Mutating a minibinder against an inclusion body protein

The target is an inclusion body protein from Pseudomonadota: MSRVTDILVSIDTETILKKYPNISKDPKNPTLIDWKHVYMVTNQDNVVSGQAGGELDLKAQVGDLIRWRETSLSQSFEQAVIFYKFIPNAGENLISPPSPRKATACVAVPNTSNPSVPSCQKVDNHYWSSETLDCGRVTYHFHFLIVDRNCQIIGCCSWDPFISIHN

The starting design is a 73-residue minibinder: SETDFDRRVARAIRVMKRKGIDSDDPKLNKAVRTILIADEDPALQEYRRKNLRRAIAVAHEFGLTLEDLYVEN

Predicted structure:
């Protein structure tokens, strides 16, 4: 699979909640957080700079599909993370508008008494995706919710990384 | 046996039919094949730059996206 570029975005929600005690709960007015709490991981061949950091500069080619999948460091137990808005700062015309996607996926889980034998659980897998349309650099903010075990919003956050698009 | 390119074209036609898109339109057919050829051979940088942007624009006019073409579900 050569034209899909995947980014796993892991977010240290516990540290964010500690460092931002007045964090916004209004999705229209997210709190801008320090990029040090966000870990964006992708295939090393897709990195211009900032692998596993909050200011990842993603290397892409025209005609790529970029997918972002968000998660919390608490494995979505104590807190979960959901992206809810993409704000382009520069290069808006270089990509299609990023949008959320859901697809049913068979997720492999272990049999606890025999972990080498997987079982499958159908879940709605989610991610955001965007298409690269032309060469140049995109700068953007992603907004995300921090939710608790009851899916109640406990924080609204924003941070800003990059995409560099080549031929 | 079907080549990977032929398989992906056949799948794209099924997606178009599922979405109510005219899979027989010659402009759309050319655009879809252009997109899928570029995905097969990443060494075609000049082809991607010049032809791929136009092909993607045509696909978008018909409501077809790279998600539809690249992601198999």
């Amino acid at each position: 699979m050569s034209r899909v570029t995947d980014i796993l975005v892991s977010i240290d929600t516990e540290t964010i909640l500690k460092k931002y005690p007045n964090i916004s709960k209004d999705p229209k007015n997210p709190t801008l957080i320090d990029w040090k709490h966000v870990y964006m991981v992708t295939n090393q061949d897709n990195v211009v700079s900032g692998q596993a950091g909050g200011e990842l500069d993603l290397k892409a080619q025209v005609g790529d599909l970029i997918r972002w999948r968000e998660t919390s460091l608490s494995q979505s137990f104590e807190q979960a993370v959901i992206f809810y808005k993409f704000i382009p700062n520069a290069g808006e015309n270089l990509i299609s508008p990023p949008s959320p996607r859901k697809a049913t996926a068979c997720v492999a889980v272990p049999n606890t008494s025999n972990p080498s034998v997987p079982s499958c659980q159908k879940v709605d897998n989610h991610y955001w995706s965007s298409e690269t349309l032309d060469c140049g650099r995109v700068t953007y903010h992603f907004h995300f919710l921090i939710v608790d075990r009851n899916c109640q919003i406990i924080g609204c956050c924003s941070w800003d990384p990059f995409i560099s698009i080549h031929n | 046996s079907e080549t990977d390119f032929d398989r992906r074209v056949a799948r794209a036609i099924r997606v178009m039919k599922r979405k109510g898109i005219d899979s027989d339109d010659p402009k759309l057919n050319k655009a879809v094949r252009t997109i899928l050829i570029a995905d097969e051979d990443p060494a075609l940088q000049e082809y991607r730059r010049k032809n791929l942007r136009r092909a993607i624009a045509v696909a978008h006019e018909f409501g077809l996206t790279l998600e539809d073409l690249y992601v198999e579900n």

The site spans target strand residues, including V4, G63, L65, R101, Y127, S129 and E131, and loop residues, including S2, R3, V62, D134 and N167. The binder meets it with helices 3 and 4 and the loop before helix 3. All structures are predicted, and each effect comes from comparing computed interfaces, not from measurement. Every design is made from, and judged against, the best one so far, called the parent.

1. The first mutation is Y to L at position 70, in binder helix 4. The tyrosine rests against target R3, V4 and L65 and hydrogen-bonds to the G63 backbone. For this binder, the mutation is predicted to hinder binding, so the parent stays. The variant cannot be placed reliably on the target. Leucine lacks both the flat ring and the hydroxyl, which may explain the loss.

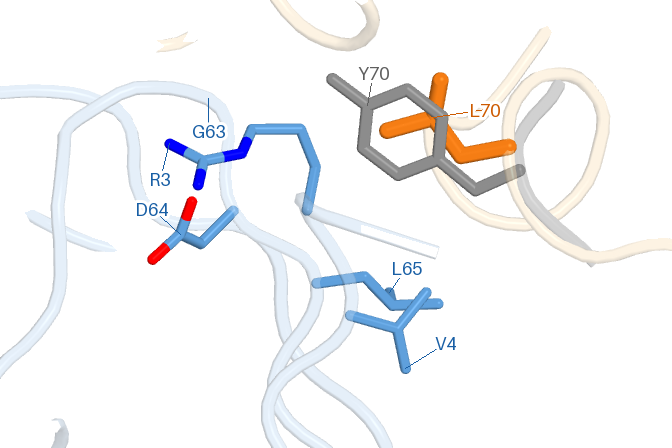
Y to L at position 70, overlaid on the parent's pose, with the old side chain gray, the new one orange and target R3, V4, G63 and L65 blue. Only one of the repeated predictions is pictured each time, with dashes for its possible hydrogen bonds; the description keeps to bonds found in a majority of the models.

2. This design changes E to L at position 67, in helix 4. The glutamate lies against target L65, R101 and Y127 and hydrogen-bonds to Y127 and S129. Predicted affinity goes down, and E67 is retained. The new contacts are uncertain, but leucine cannot accept hydrogen bonds and probably leaves those target hydroxyls without a partner.

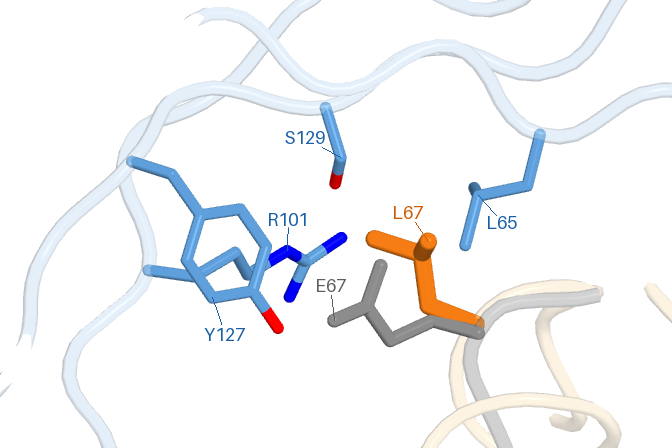
E to L at position 67, overlaid on the parent's pose, with target L65, R101, Y127 and S129.

3. The mutation R to K at position 53, in helix 3, replaces an arginine that forms a salt bridge with target D134. Modelled binding far surpasses the parent's, and this design becomes the parent. Lysine keeps the bridge and also presses against D134, while binder L52 gains contact with target V62. The shorter cation may let the helix sit more snugly.

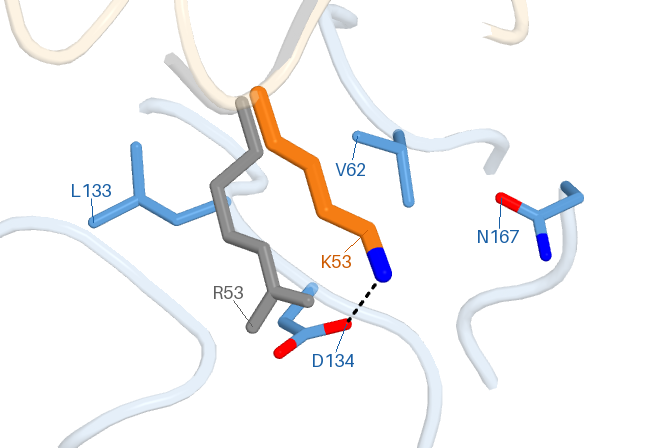
R to K at position 53, with target V62, L133, D134 and N167.

4. Next is I to D at position 35, in helix 2, where the binder's backbone hydrogen-bonds to target R3. Affinity is estimated to be far lower than the parent's, so I35 stays. No dependable pose emerges. Aspartate is charged and a poor helix former, so it may unsettle the structure that presents this backbone.

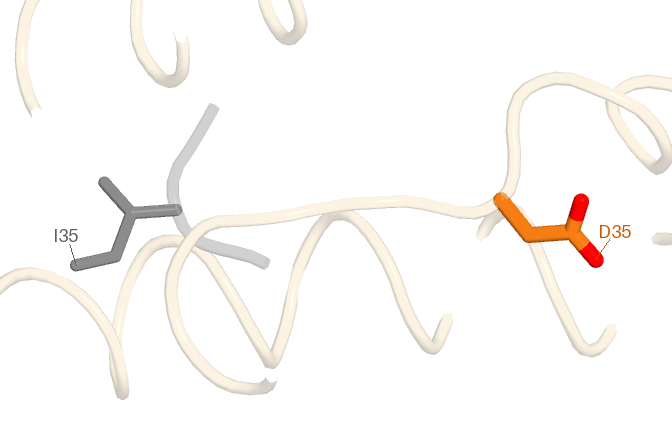
I to D at position 35, overlaid on the parent's pose, with no target residue close enough to draw.

5. The mutation L to F at position 36 enlarges a helix 2 residue that only grazes target R3. It is expected to hinder binding and is dropped. Phenylalanine meets target S2 and binder Y70 gains contact with target L65, but binder E67 loses a salt bridge that it makes with target R101 in the parent. The ring may shift the binder at a distant contact's expense.

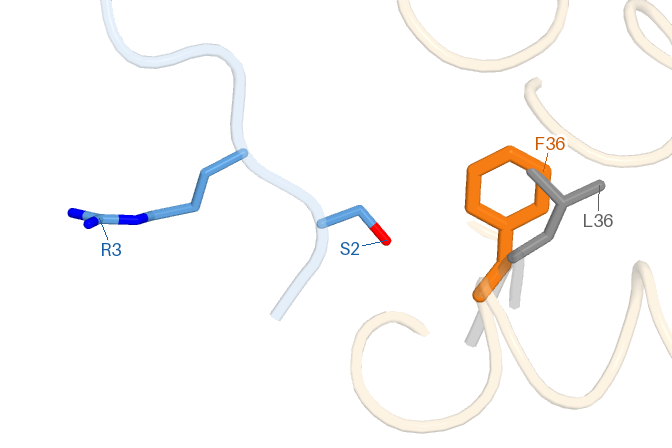
L to F at position 36, with target S2 and R3.

6. This design carries E to F at position 67. The parent's glutamate pairs with target R101, hydrogen-bonds to Y127 and S129, and touches L65. Predicted affinity falls, and the parent stands. Phenylalanine still lies against target L65, R101 and Y127 but makes none of the polar bonds, suggesting that covering this patch is not enough.

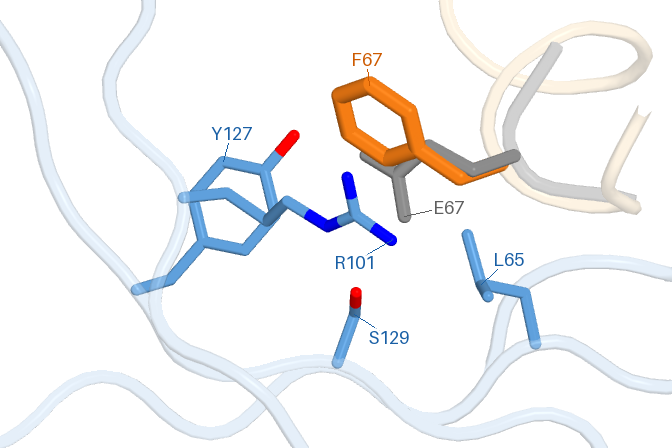
E to F at position 67, with target L65, R101, Y127 and S129.

7. The mutation Y to W at position 70 replaces a ring that, in this parent, touches target R3 and V4 and hydrogen-bonds to the G63 backbone. Computed binding trails the parent's by a wide margin, so Y70 stays. Tryptophan keeps those contacts, but binder L52 loses its packing against target G63. The larger ring may push helix 3 away.

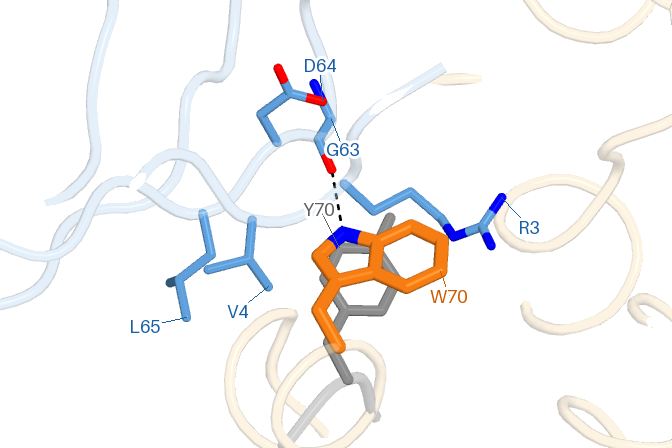
Y to W at position 70, with target R3, V4, G63 and L65.

8. Here the mutation is Y to I at position 70, removing the same tyrosine from beside target R3, V4 and G63. Estimated affinity is much lower, and the parent is unchanged. The variant's placement is uncertain. A branched aliphatic side chain presumably cannot reproduce tyrosine's reach, and it offers no hydrogen bond.

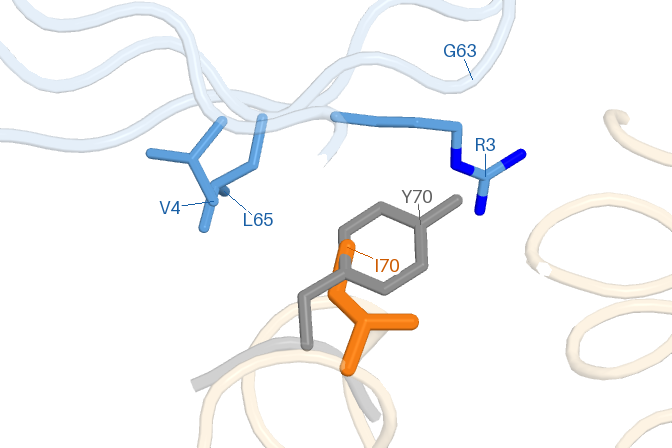
Y to I at position 70, with target R3, V4, G63 and L65.

9. This design combines I to G at position 37 with E to D at position 67. The loop backbone at I37 hydrogen-bonds to target R3, while E67 bonds with target R101, Y127 and S129. The pair is predicted to hinder binding, and neither is kept. Glycine makes no lasting contact. Aspartate keeps the polar bonds but loses packing against target Y127, as binder K53 does against target D134. New contacts from binder R8, D39 and R48 to target M1 or S2 apparently do not compensate. A looser loop, a shorter acid or both could be responsible.

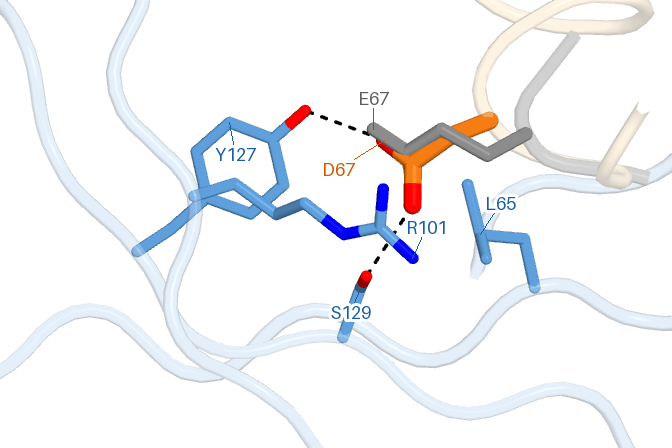
E to D at position 67, with target L65, R101, Y127 and S129.

10. The mutation L to V at position 52 trims a helix 3 side chain that sits against target V62 and G63. Modelled binding surpasses the parent's, and V52 is carried forward. Valine touches only V62, but binder Q45 now hydrogen-bonds to target R3, binder R48 leans on that same arginine, and binder Y70 reaches target L65. A smaller hydrophobic group may let its neighbours approach.

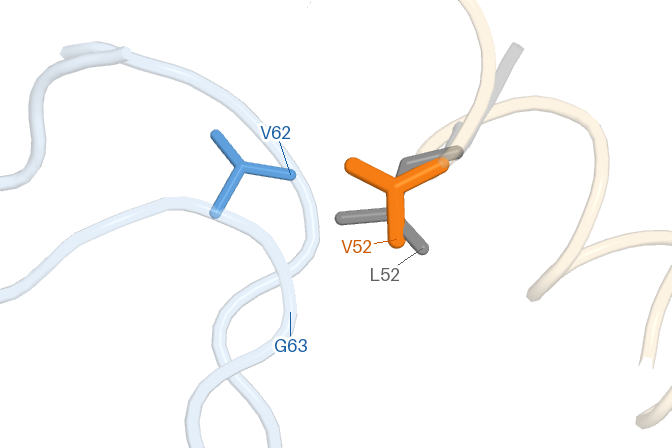
L to V at position 52, with target V62 and G63.

11. Next comes R to Y at position 48, in helix 3, where the arginine lies against target R3 despite their shared positive charge. Affinity is estimated to be far below the parent's, so R48 stays. With no trustworthy pose, the cause is unclear. Arginine's long, flexible side chain may provide a fit that outweighs the repulsion.

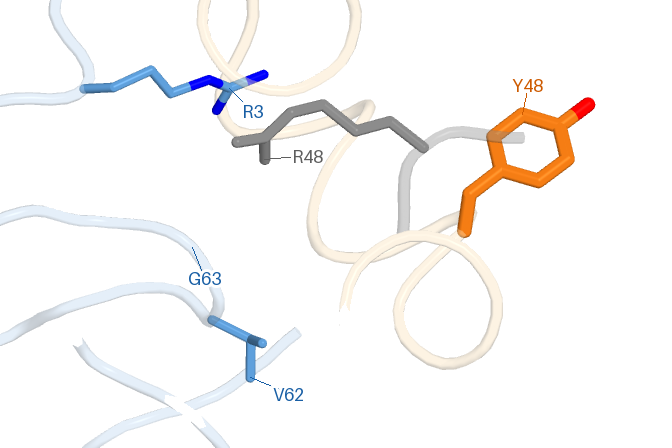
R to Y at position 48, overlaid on the parent's pose, with target R3, V62 and G63.

12. The mutation A to G at position 38 alters a loop residue that just brushes target M1. For this binder it is predicted to be binding-neutral, and the parent stays. Glycine lightly touches target R3 instead, so the methyl group seems to add little to the interface.

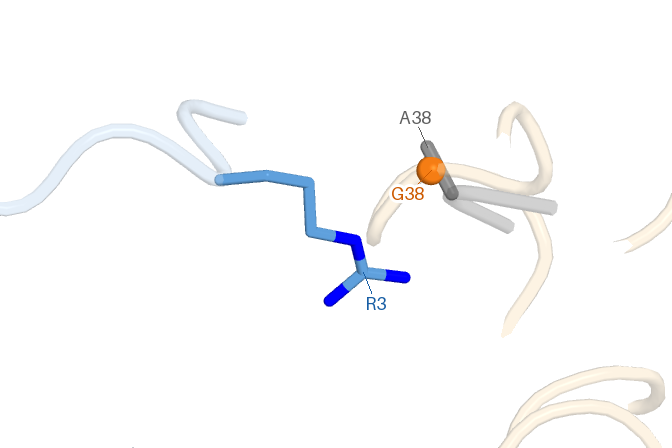
A to G at position 38, with target R3.

13. This design pairs R to D at position 48 with V to R at position 52. The old residues contact target R3 and V62, respectively. Predicted affinity drops sharply, and both mutations are discarded. The complex cannot be modelled with confidence. Although an acid might attract target R3, shortening residue 48 could cost packing, and a long cation at 52 could crowd target V62. Their effects cannot be separated.

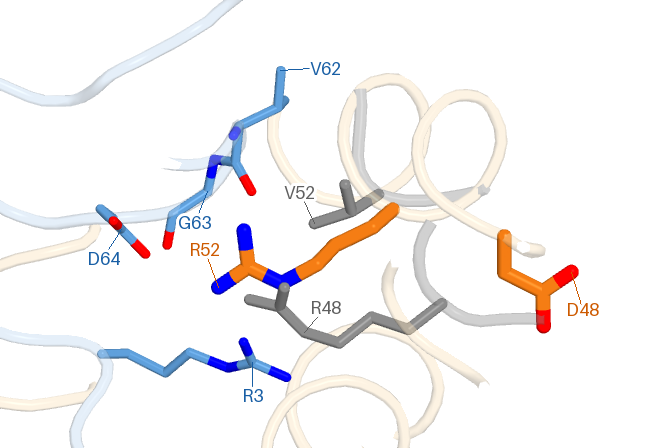
R to D at position 48 and V to R at position 52, overlaid on the parent's pose, with target R3, V62, G63 and D64.

14. The mutations are V to S at position 52 and T to Q at position 65. The valine rests on target V62, and the loop threonine skims target E131. Computed binding falls far behind that of the parent, which is retained. No reliable pose is found. Polar serine may be a poor partner for target V62, though the glutamine could also contribute.

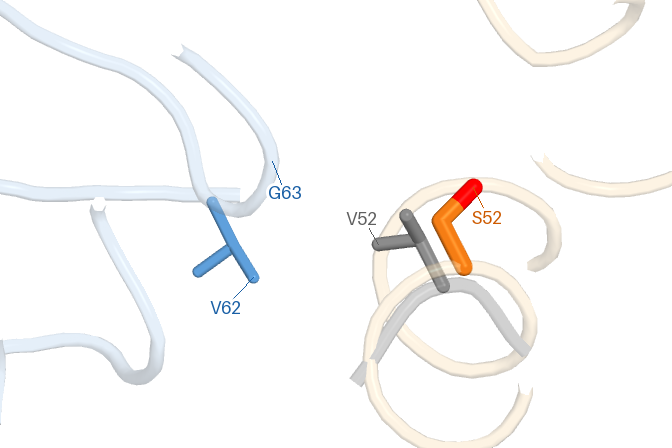
V to S at position 52, with target V62 and G63.

15. This design joins A to G at position 38 with R to E at position 54. The alanine grazes target M1, and the helix 3 arginine has no stable target contact. Estimated affinity is higher than the parent's, and both mutations are carried forward. Glycine brushes target R3 and glutamate makes no steady contact, so the contacts do not explain the gain. Since G38 alone is neutral in design 12, E54 probably matters, by itself or with the glycine.

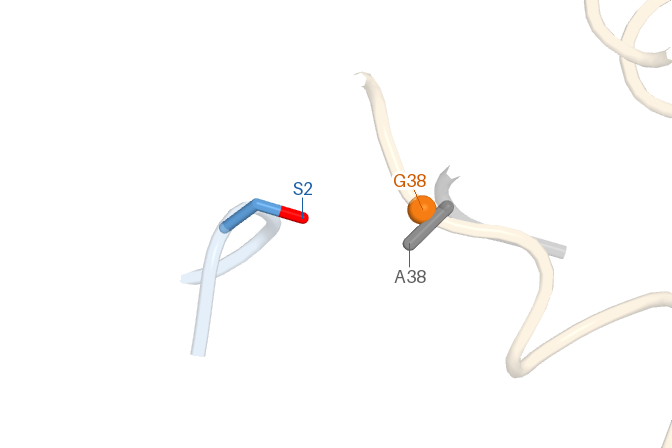
A to G at position 38, with target S2.

16. The mutation D to A at position 39 replaces a loop aspartate that forms a salt bridge with target R3. It is computed to be binding-neutral, and D39 remains. Alanine makes only glancing contact with R3. The bridge may earn little more than it costs to draw its charges out of water.

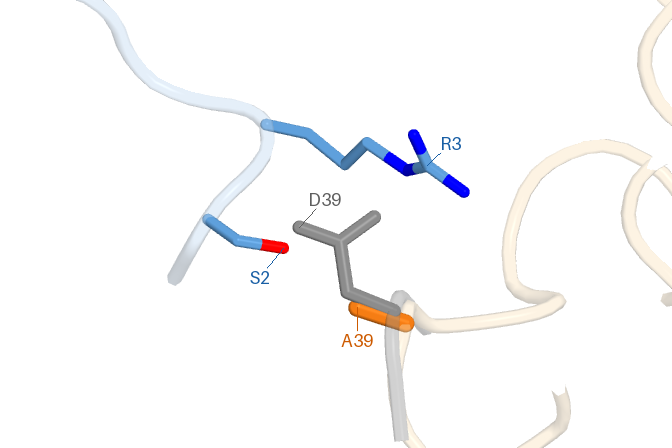
D to A at position 39, with target S2 and R3.

17. Here R to K at position 33 accompanies Y to L at position 70. The helix 2 arginine has no lasting target contact, while the tyrosine engages target R3, V4, L65 and the G63 backbone. Predicted affinity goes down, and neither is kept. Lysine likewise stays off the target, and leucine retains only R3, although binder R48 gains a hydrogen bond to the target V62 backbone. Given design 1, losing the tyrosine is the likelier cause.

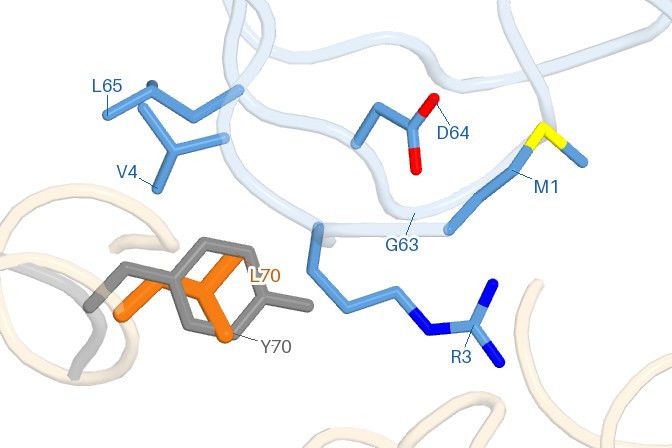
Y to L at position 70, with target R3, V4, G63 and L65.

18. The mutation D to E at position 6 lengthens a helix 1 residue with no persistent target contact. Modelled binding resembles the parent's, so D6 stays. Glutamate does not engage the target either, and keeping the same charge away from the interface probably changes little.

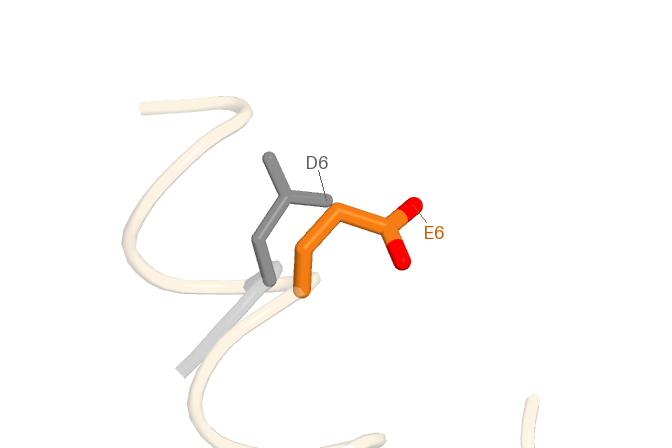
D to E at position 6, with no target residue close enough to draw.

19. This design changes I to Q at position 56, in helix 3, where isoleucine lightly touches target G63, T132 and L133. Affinity is estimated to be far lower than the parent's, and I56 is retained. Glutamine hydrogen-bonds to target E131 and the T132 backbone, and binder L66 gains contact with target L65. These gains do not explain the loss. Burying a polar amide may cost more than its bonds repay.

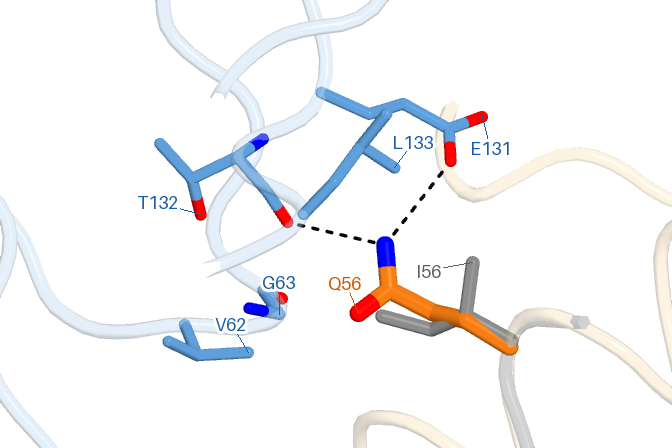
I to Q at position 56, with target G63, E131, T132 and L133.

The best design overall is design 15, predicted to bind far better than the start, with a confidently modelled interface. It carries A to G at position 38, L to V at position 52, R to K at position 53 and R to E at position 54.

Its sequence is: SETDFDRRVARAIRVMKRKGIDSDDPKLNKAVRTILIGDEDPALQEYRRKNVKEAIAVAHEFGLTLEDLYVEN

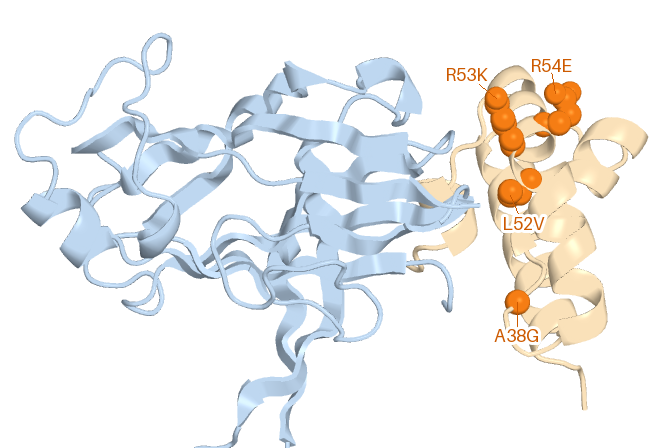
The final complex, with the target pale blue, the binder pale orange and side chains that differ from the start as orange spheres.

On binder helix 4, the predictions favor side chains that combine packing with hydrogen bonding. Tyrosine at 70 covers target R3, V4 and L65 and bonds to the G63 backbone, while glutamate at 67 reaches target R101, Y127 and S129. On helix 3, they favor lysine at 53 against target D134, a small hydrophobic valine at 52 against target V62, arginine at 48 beside target R3, and isoleucine over glutamine at 56. Glutamate at 54 with glycine at 38 is also favored, for no evident reason in the contacts. Binder H60 and L66 hold target E131, and binder Q45 and R49 meet target R3 and N167, respectively, but none of these is varied.

The predictions argue against leucine, isoleucine or tryptophan at 70, hydrophobic residues at 67, tyrosine at 48, aspartate at 35 and phenylalanine at 36. Polar or charged residues at 52, aspartate at 48 or 67 and glycine at 37 are also suspect, though seen only in paired mutations. Alanine at 39 and glutamate at 6 are tolerated. Overall, the predictions favor a close fit in size and polarity over simply adding hydrogen bonds or opposite charges.